Shaping a nanobody against a RelE/ParE family toxin

The target is a type II toxin-antitoxin system RelE/ParE family toxin from Chitinophagaceae: MAHTIVITPFAHNDEYEAYTWYEEQRIGLGEELLKELETAYQKISNNPEHYSFIDERKELRDFLIHRFPYLVVYRINGNTVEIIAVHHGKKHPSKKHGDKK

The starting binder is a nanobody (VHH): QVQLQESGGGLVQAGGSLRLSCAASGYPISALTMGWYRQAPGKEREFVAAIRRSGILYYADSVKGRFTISRDNAKNTVYLQMNSLKPEDTAVYYCAAADNPFLRNPYWGQGTQVTVSS

The predicted pose of the binder on its target:
């Protein structure tokens, strides 16, 4: 059964910023980005445990979307997948040693 | 063009629950982002919750965990289940619809009053 996707306010703002940046590059390109994001969210929803952890606590995972250099950062909470961030790949969060507890 | 009509508002004690409905006509909600906003006296209209055409959900921090948005595409209706209500939730609640995931330039309903007493 597919997981429910819930987007956090932070990730929602990330989406809007990415969308507007690509629309400034070419009208319609932001729409293409949104399509790839929705495809990524659907893939995550169907098999959220398939993708690798990015942190030592094994709480956060990421997914590189198709065509665009953006990572979807998410966590699983029961039957819900929470989208935490959508950011450019070069800005991949450095998940830190200090939270090994 | 879509028309929206909210219902289900009323007076409720703090800690109580209400379920709002927004019946849409003229266009299928399955092709839209649907959402709820609210406006308290003397304040600006603020976002509450949204459901995208794909079923993706988004909540304002102030309501997350207490409110649930849902829809029934067959009835062309969107719902807001409001639990653990607080006096601060007192407002006119508006249904919104747009053809984009950010609810820009939405169609609006007439609003339904929710009053939460202590």
């Amino acid at each position: 059964m597919a997981h429910t996707i819930v987007i956090t306010p932070f990730a929602h703002n990330d989406e809007y910023e990415a969308y507007t940046w690509y629309e400034e590059q070419r009208i319609g390109l932001g729409e293409e980005l949104l399509k790839e994001l929705e495809t990524a969210y659907q893939k995550i929803s169907n098999n959220p445990e398939h993708y690798s952890f990015i942190d030592e606590r094994k709480e956060l995972r990421d997914f590189l979307i198709h065509r665009f250099p953006y990572l979807v950062v998410y966590r699983i909470n029961g039957n819900t997948v929470e989208i935490i961030a959508v950011h450019h790949g070069k800005k991949h969060p450095s998940k830190k040693h200090g939270d090994k507890k | 063009q879509v028309q929206l009509q909210e219902s289900g508002g009323g007076l409720v004690q703090a800690g109580g629950s209400l379920r709002l409905s927004c019946a849409a006509s003229g266009y299928p909600i399955s092709a839209l982002t649907m959402g709820w906003y609210r406006q308290a006296p003397g304040k600006e209209r603020e976002f509450v919750a949204a459901i995208r055409r794909s079923g993706i959900l988004y909540y304002a921090d102030s309501v997350k965990g207490r409110f649930t948005i849902s829809r029934d595409n067959a009835k062309n209706t969107v719902y807001l289940q409001m639990n653990s209500l607080k006096p601060e939730d007192t407002a006119v609640y508006y249904c919104a619809a747009a053809d984009n995931p950010f609810l820009r330039n939405p169609y609006w309903g007439q609003g339904t009053q929710v009053t939460v007493s202590s």

The site on the target combines strand residues (Thr4 to Ile7, and Glu82), the loop residue Thr8, and a helical surface that includes Pro9, His12, Glu15, Tyr16, Tyr19, Leu34, Glu38 and Tyr41. The nanobody's CDR2 runs along the first strand, its CDR3 lies against the helices, and its framework Lys64 forms a salt bridge with target Glu82. Numbering is sequential along each chain and follows no antibody scheme.

All structures and effects of substitutions described here are computed predictions, not measurements. Each step alters the template, the best nanobody design so far.

Step 1 makes Phe102→Lys in CDR3, where the phenyl ring rests against target Glu15, Tyr16, Tyr19 and Leu34. This is predicted to impair binding severely, and the template stands. The variant cannot be placed reliably on the target, so its contacts are unknown, but a flexible, charged chain is probably a poor match for this largely nonpolar patch.

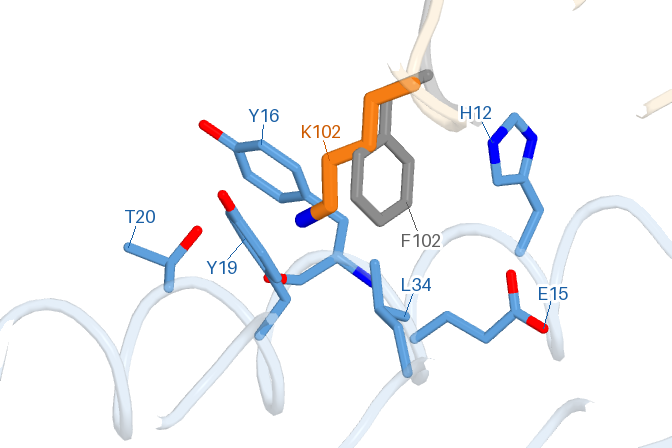
Phe102→Lys near target Glu15, Tyr16, Tyr19 and Leu34, with the old side chain gray, the new one orange and target residues blue. In every panel, a dashed line is a polar contact in that particular model; only those that persist from model to model count as bonds in the text.

Step 2 is Pro101→Ile/Leu103→Phe. Pro101 touches target Leu34, while Leu103 has no consistent partner. The pair is predicted to improve binding and becomes the template. Ile101 still meets Leu34, and Phe103 remains unengaged. Elsewhere, binder Arg52 gains a hydrogen bond to target His12, and binder Arg104 settles against target Tyr19. Replacing proline may let the loop seat itself better, though neither substitution can be credited alone.

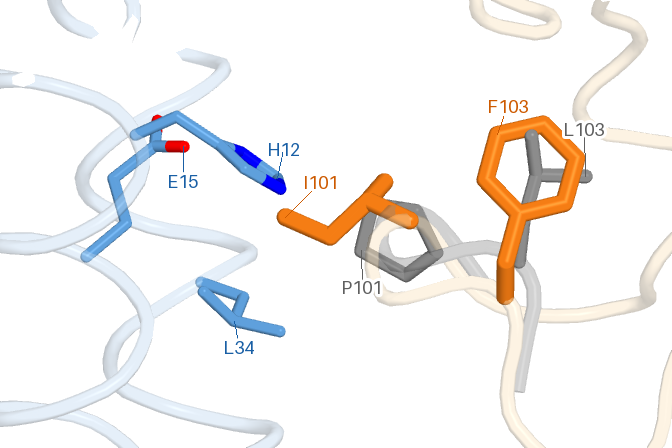
Pro101→Ile/Leu103→Phe, with target His12, Glu15 and Leu34.

Step 3, Phe102→Tyr, adds a hydroxyl to a ring that now contacts target His12 as well as Glu15, Tyr16, Tyr19 and Leu34. It is predicted to impair binding greatly and is discarded. Tyr102 hydrogen-bonds to the backbone of Glu15 and Tyr16 but packs only against the two target tyrosines. Binder Arg52 also leaves target His12 and Glu15 for Glu38. Accommodating a polar ring tip apparently costs more than the new hydrogen bonds repay.

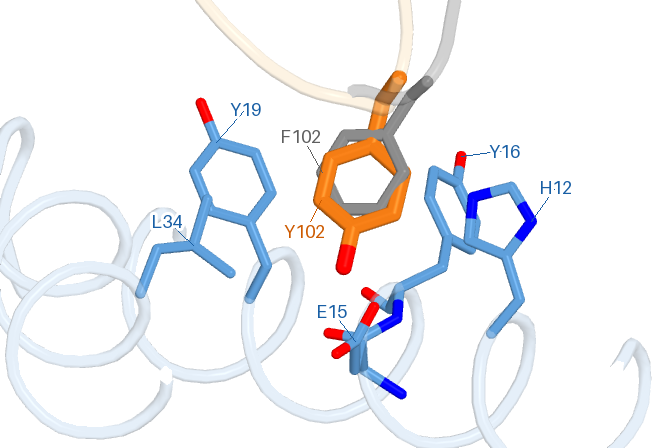
Phe102→Tyr among target His12, Glu15, Tyr16, Tyr19 and Leu34.

Step 4, Tyr58→Asn/Phe102→Gly, removes a CDR2 ring that leans on target His12, together with the ring in the helical patch. The prediction is greatly impaired binding, and neither is kept. Asn58 hydrogen-bonds to the backbone of target Ile7, while Gly102 only grazes target His12 and Tyr16. The emptied patch is a likely cause, although Asn58 may contribute.

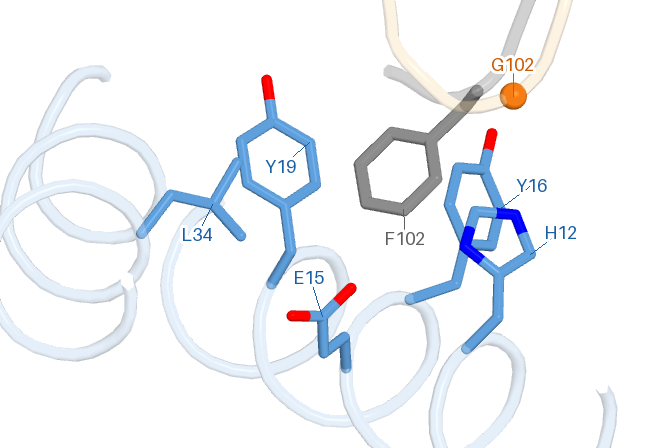
Phe102→Gly, with target His12, Tyr16, Tyr19 and Leu34.

Step 5 is Tyr59→Gly/Phe102→Tyr, affecting the side chains that cover target Val6 and the helical patch, respectively. It is predicted to impair binding severely, leaving the template as it was. Gly59 gives up Val6, and binder Ile101 loses target Leu34. Tyr102 repeats its backbone hydrogen bonds and retains most of the packing, except on target His12. Step 3 suggests that the tyrosine alone could account for a loss this large.

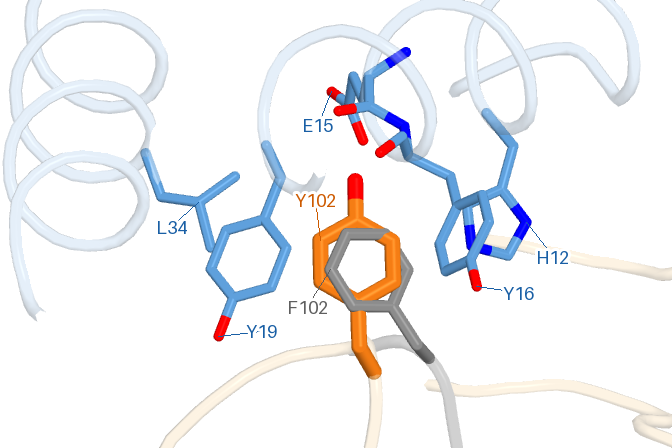
Phe102→Tyr beside target Glu15, Tyr16, Tyr19 and Leu34.

Step 6 makes Leu57→Glu/Tyr59→Gly. Both original side chains touch target Val6; Leu57 also touches target Thr4 and pairs its backbone with those of Ile5 and Ile7. The change is predicted to impair binding and is dropped. Glu57 preserves the backbone hydrogen bonds, but both positions lose their packing. Strand pairing therefore seems to benefit from a covering of nonpolar side chains.

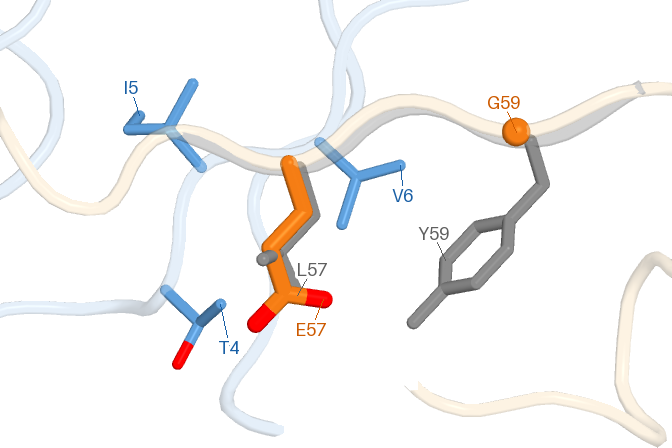
Leu57→Glu/Tyr59→Gly along target Thr4, Ile5 and Val6.

Step 7, Gly55→Leu, enlarges a residue that only brushes target Ile5. Predicted binding is essentially unchanged, so glycine stays. Leucine makes the same glancing contact, suggesting that its added bulk finds nothing to fill.

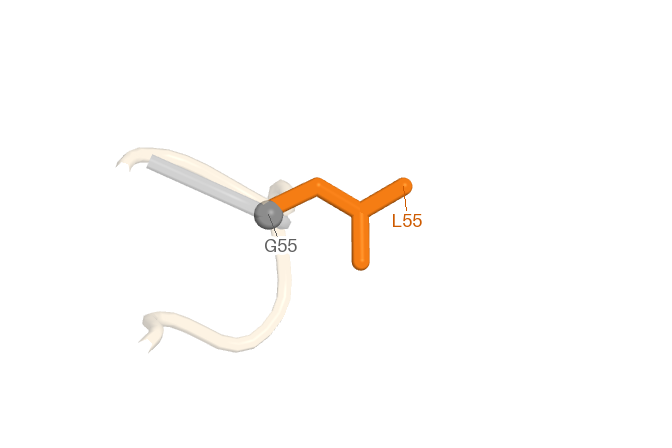
Gly55→Leu, with no target residue near enough to be drawn.

Step 8 is Tyr59→Phe/Arg104→Leu. Tyr59 lies on target Val6, and Arg104 both packs against and hydrogen-bonds to target Tyr19. The pair has little effect on predicted binding and is not adopted. Phe59 still covers Val6, whereas Leu104 makes no lasting contact. Both the hydroxyl at 59 and the arginine's interactions appear dispensable.

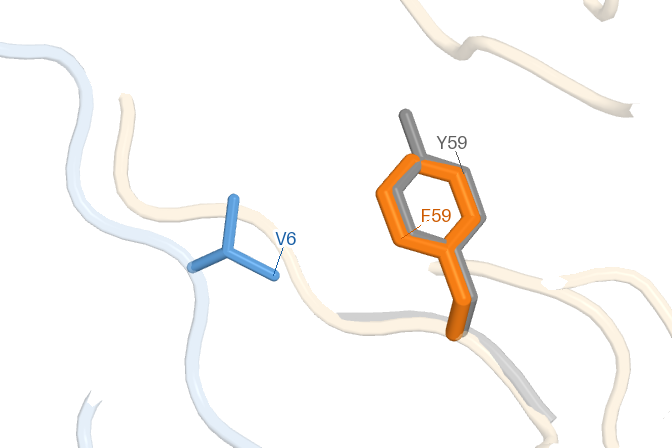
Tyr59→Phe next to target Val6.

Step 9 introduces Tyr58→Leu, replacing the ring that rests on target His12. This is predicted to improve binding, and Leu58 joins the template. The leucine keeps His12 and also reaches target Ile7, Thr8 and Pro9. Although smaller, a branched side chain probably fits the corner between strand and helix more closely than a flat ring does.

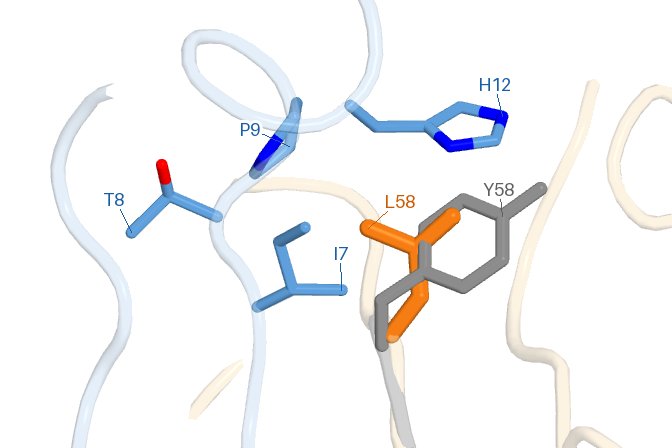
Tyr58→Leu, with target Ile7, Thr8, Pro9 and His12.

Step 10 is Arg52→Tyr/Leu57→Ile. Arg52 forms a salt bridge with target Glu15 and a hydrogen bond with His12, while Leu57 lies against target Val6. Binding is predicted to be impaired, and the template is retained. Tyr52 packs against and hydrogen-bonds to both of arginine's partners but offers no charge. Ile57 keeps the strand pairing and loses Val6. Either loss could explain the result.

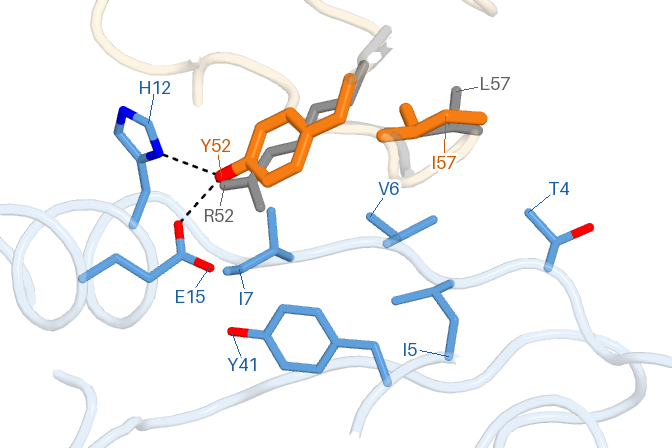
Arg52→Tyr/Leu57→Ile, with target Thr4 to Ile7, His12 and Glu15.

Step 11, Arg52→Ser/Leu57→Phe, alters the same links to target His12, Glu15 and Val6. It is predicted to impair binding greatly and is set aside. Ser52 has no stable contact, and the nanobody shifts: Phe57 meets target Thr4 and pairs with Ile5 but no longer Ile7, while binder Ile56 leaves target Ile7 and Tyr41. The long arginine may help hold CDR2 in position.

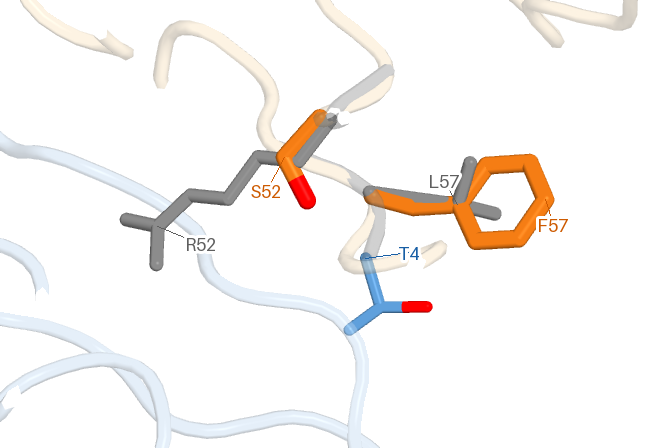
Arg52→Ser/Leu57→Phe near target Thr4, with the old binder laid onto the new pose.

Step 12, Arg52→Asp, shortens the partner of target His12 and Glu15 and reverses its charge. The substitution is predicted to impair binding severely, so arginine remains. No reliable bound arrangement emerges, but replacing a salt bridge with two nearby carboxylates would plausibly be unfavorable.

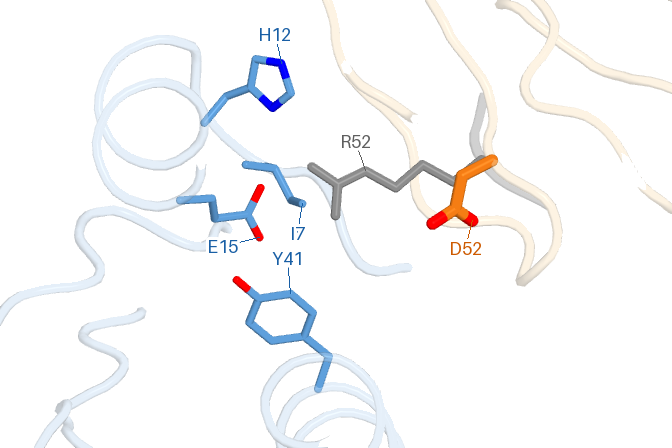
Arg52→Asp, with target Ile7, His12, Glu15 and Tyr41.

Step 13 makes Arg104→Tyr. In the current template, this arginine merely skims target Tyr16, Tyr19 and Thr20. Predicted binding stays about level, and the template is unchanged. Tyr104 does pack against Tyr16, but, as in step 8, contacts from this position seem to matter little.

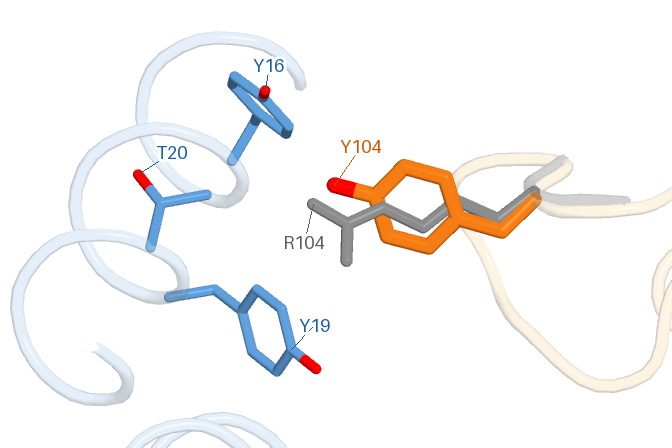
Arg104→Tyr near target Tyr16, Tyr19 and Thr20.

Step 14, Leu57→Phe/Tyr59→Trp, enlarges both side chains on target Val6. The pair is predicted to impair binding and is not carried forward. Phe57 touches target Thr4 and Trp59 stays on Val6, but binder Leu58 loses target Ile7, Thr8 and Pro9. The added bulk may lift that leucine out of its corner.

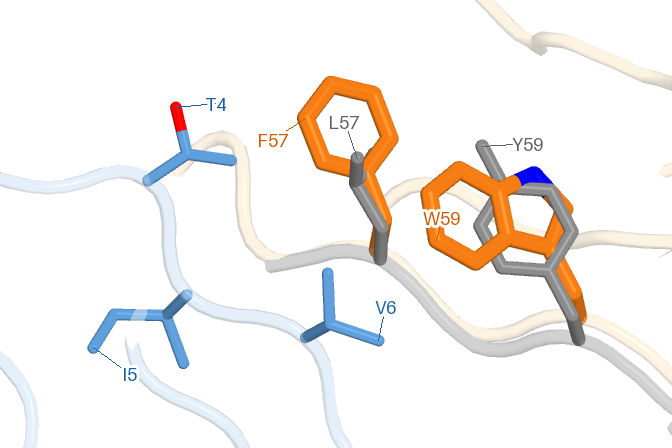
Leu57→Phe/Tyr59→Trp along target Thr4, Ile5 and Val6.

Step 15, Phe102→Val, puts a smaller nonpolar group in place of the ring spanning target His12, Glu15, Tyr16, Tyr19 and Leu34. It is predicted to impair binding greatly, and phenylalanine stays. Valine reaches only Tyr16, which suggests that this patch needs size and shape as well as hydrophobicity.

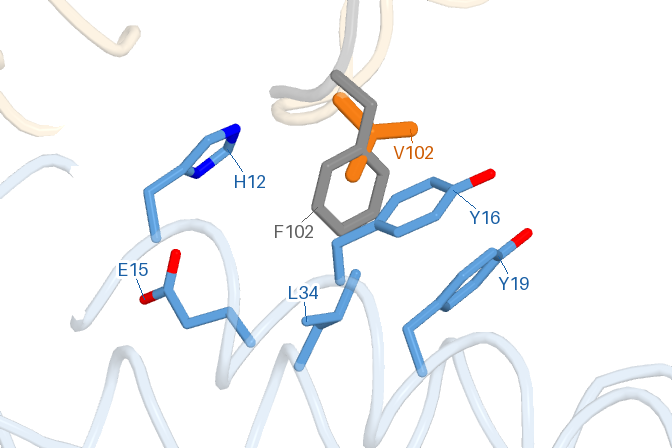
Phe102→Val among target His12, Glu15, Tyr16, Tyr19 and Leu34.

Step 16 makes Leu57→Phe alone, at the strand-pairing residue that touches target Val6. Predicted binding is about the same, so the template keeps leucine. Phe57 maintains the pairing and covers target Thr4 and Val6, although binder Tyr59 loses Val6. The losses in steps 11 and 14 thus probably arise from Ser52 and Trp59, alone or in combination with Phe57.

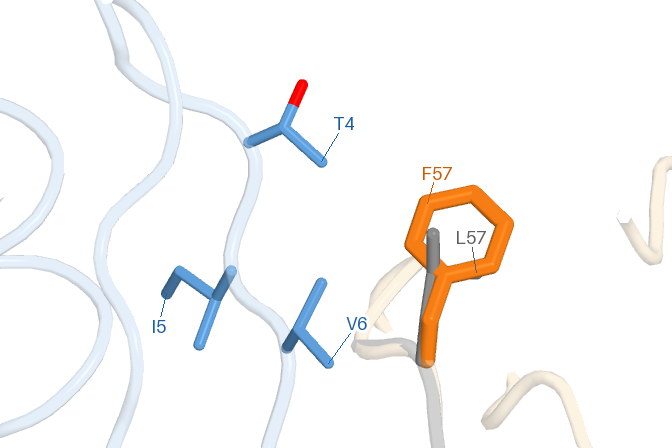
Leu57→Phe beside target Thr4, Ile5 and Val6.

Step 17, Arg52→Leu, makes the partner of target His12 and Glu15 nonpolar. This is predicted to impair binding severely and is discarded. The complex is too uncertain for contacts to be read, but leucine can supply neither the salt bridge nor the hydrogen bond, a likely reason for the loss.

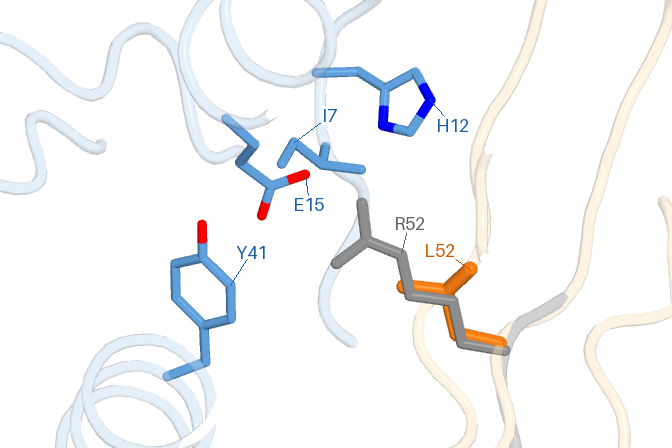
Arg52→Leu near target His12 and Glu15, with the variant laid onto the template's pose.

Step 18 is Ile56→Thr/Pro106→Ala. Ile56 sits against target Ile5, Ile7 and Tyr41, whereas Pro106 has no regular target contact. The pair leaves predicted binding roughly unchanged and is not adopted. Thr56 retains Ile5 and Ile7 but loses Tyr41, and binder Ser54 gains packing on target Glu38. Threonine, branched like isoleucine, may preserve enough of its shape.

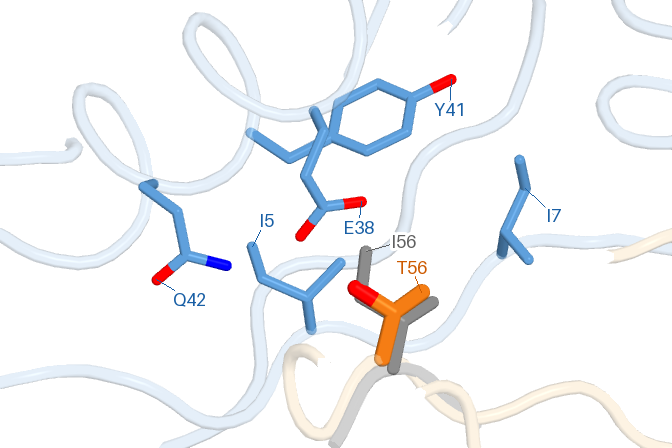
Ile56→Thr, with target Ile5, Ile7, Glu38 and Tyr41.

The best design carries Tyr58→Leu/Pro101→Ile/Leu103→Phe, from steps 2 and 9. Together these are predicted to improve binding greatly over the start, and the interface is modelled with confidence.

Its sequence is: QVQLQESGGGLVQAGGSLRLSCAASGYPISALTMGWYRQAPGKEREFVAAIRRSGILLYADSVKGRFTISRDNAKNTVYLQMNSLKPEDTAVYYCAAADNIFFRNPYWGQGTQVTVSS

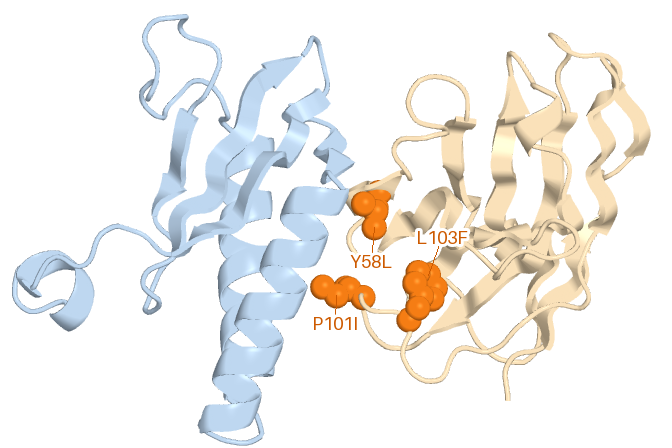
The final complex, with the target pale blue, the binder pale orange and the side chains that differ from the start as orange spheres.

Against this target, the predictions favor two anchors and a paired strand. One anchor is phenylalanine at binder position 102, filling the patch formed by target His12, Glu15, Tyr16, Tyr19 and Leu34. The other is arginine at 52, reaching target Glu15 and His12. Along the strand, they favor backbone pairing from position 57 to target Ile5 and Ile7, leucine or phenylalanine at 57, tyrosine or phenylalanine at 59 over target Val6, and leucine at 58 in the adjoining corner. Binder Ile101 and Phe103 are favored as a pair. The best design also links binder Ser54 to target Glu38 and binder Lys64 to target Glu82, though neither position was varied.

Binder positions 55, 56, 104 and 106 tolerate the substitutions tried without predicted gain. The changes to avoid are a smaller, charged or hydroxyl-bearing residue at 102, loss of the long cationic side chain at 52, and either stripping or overcrowding positions 57 and 59 together.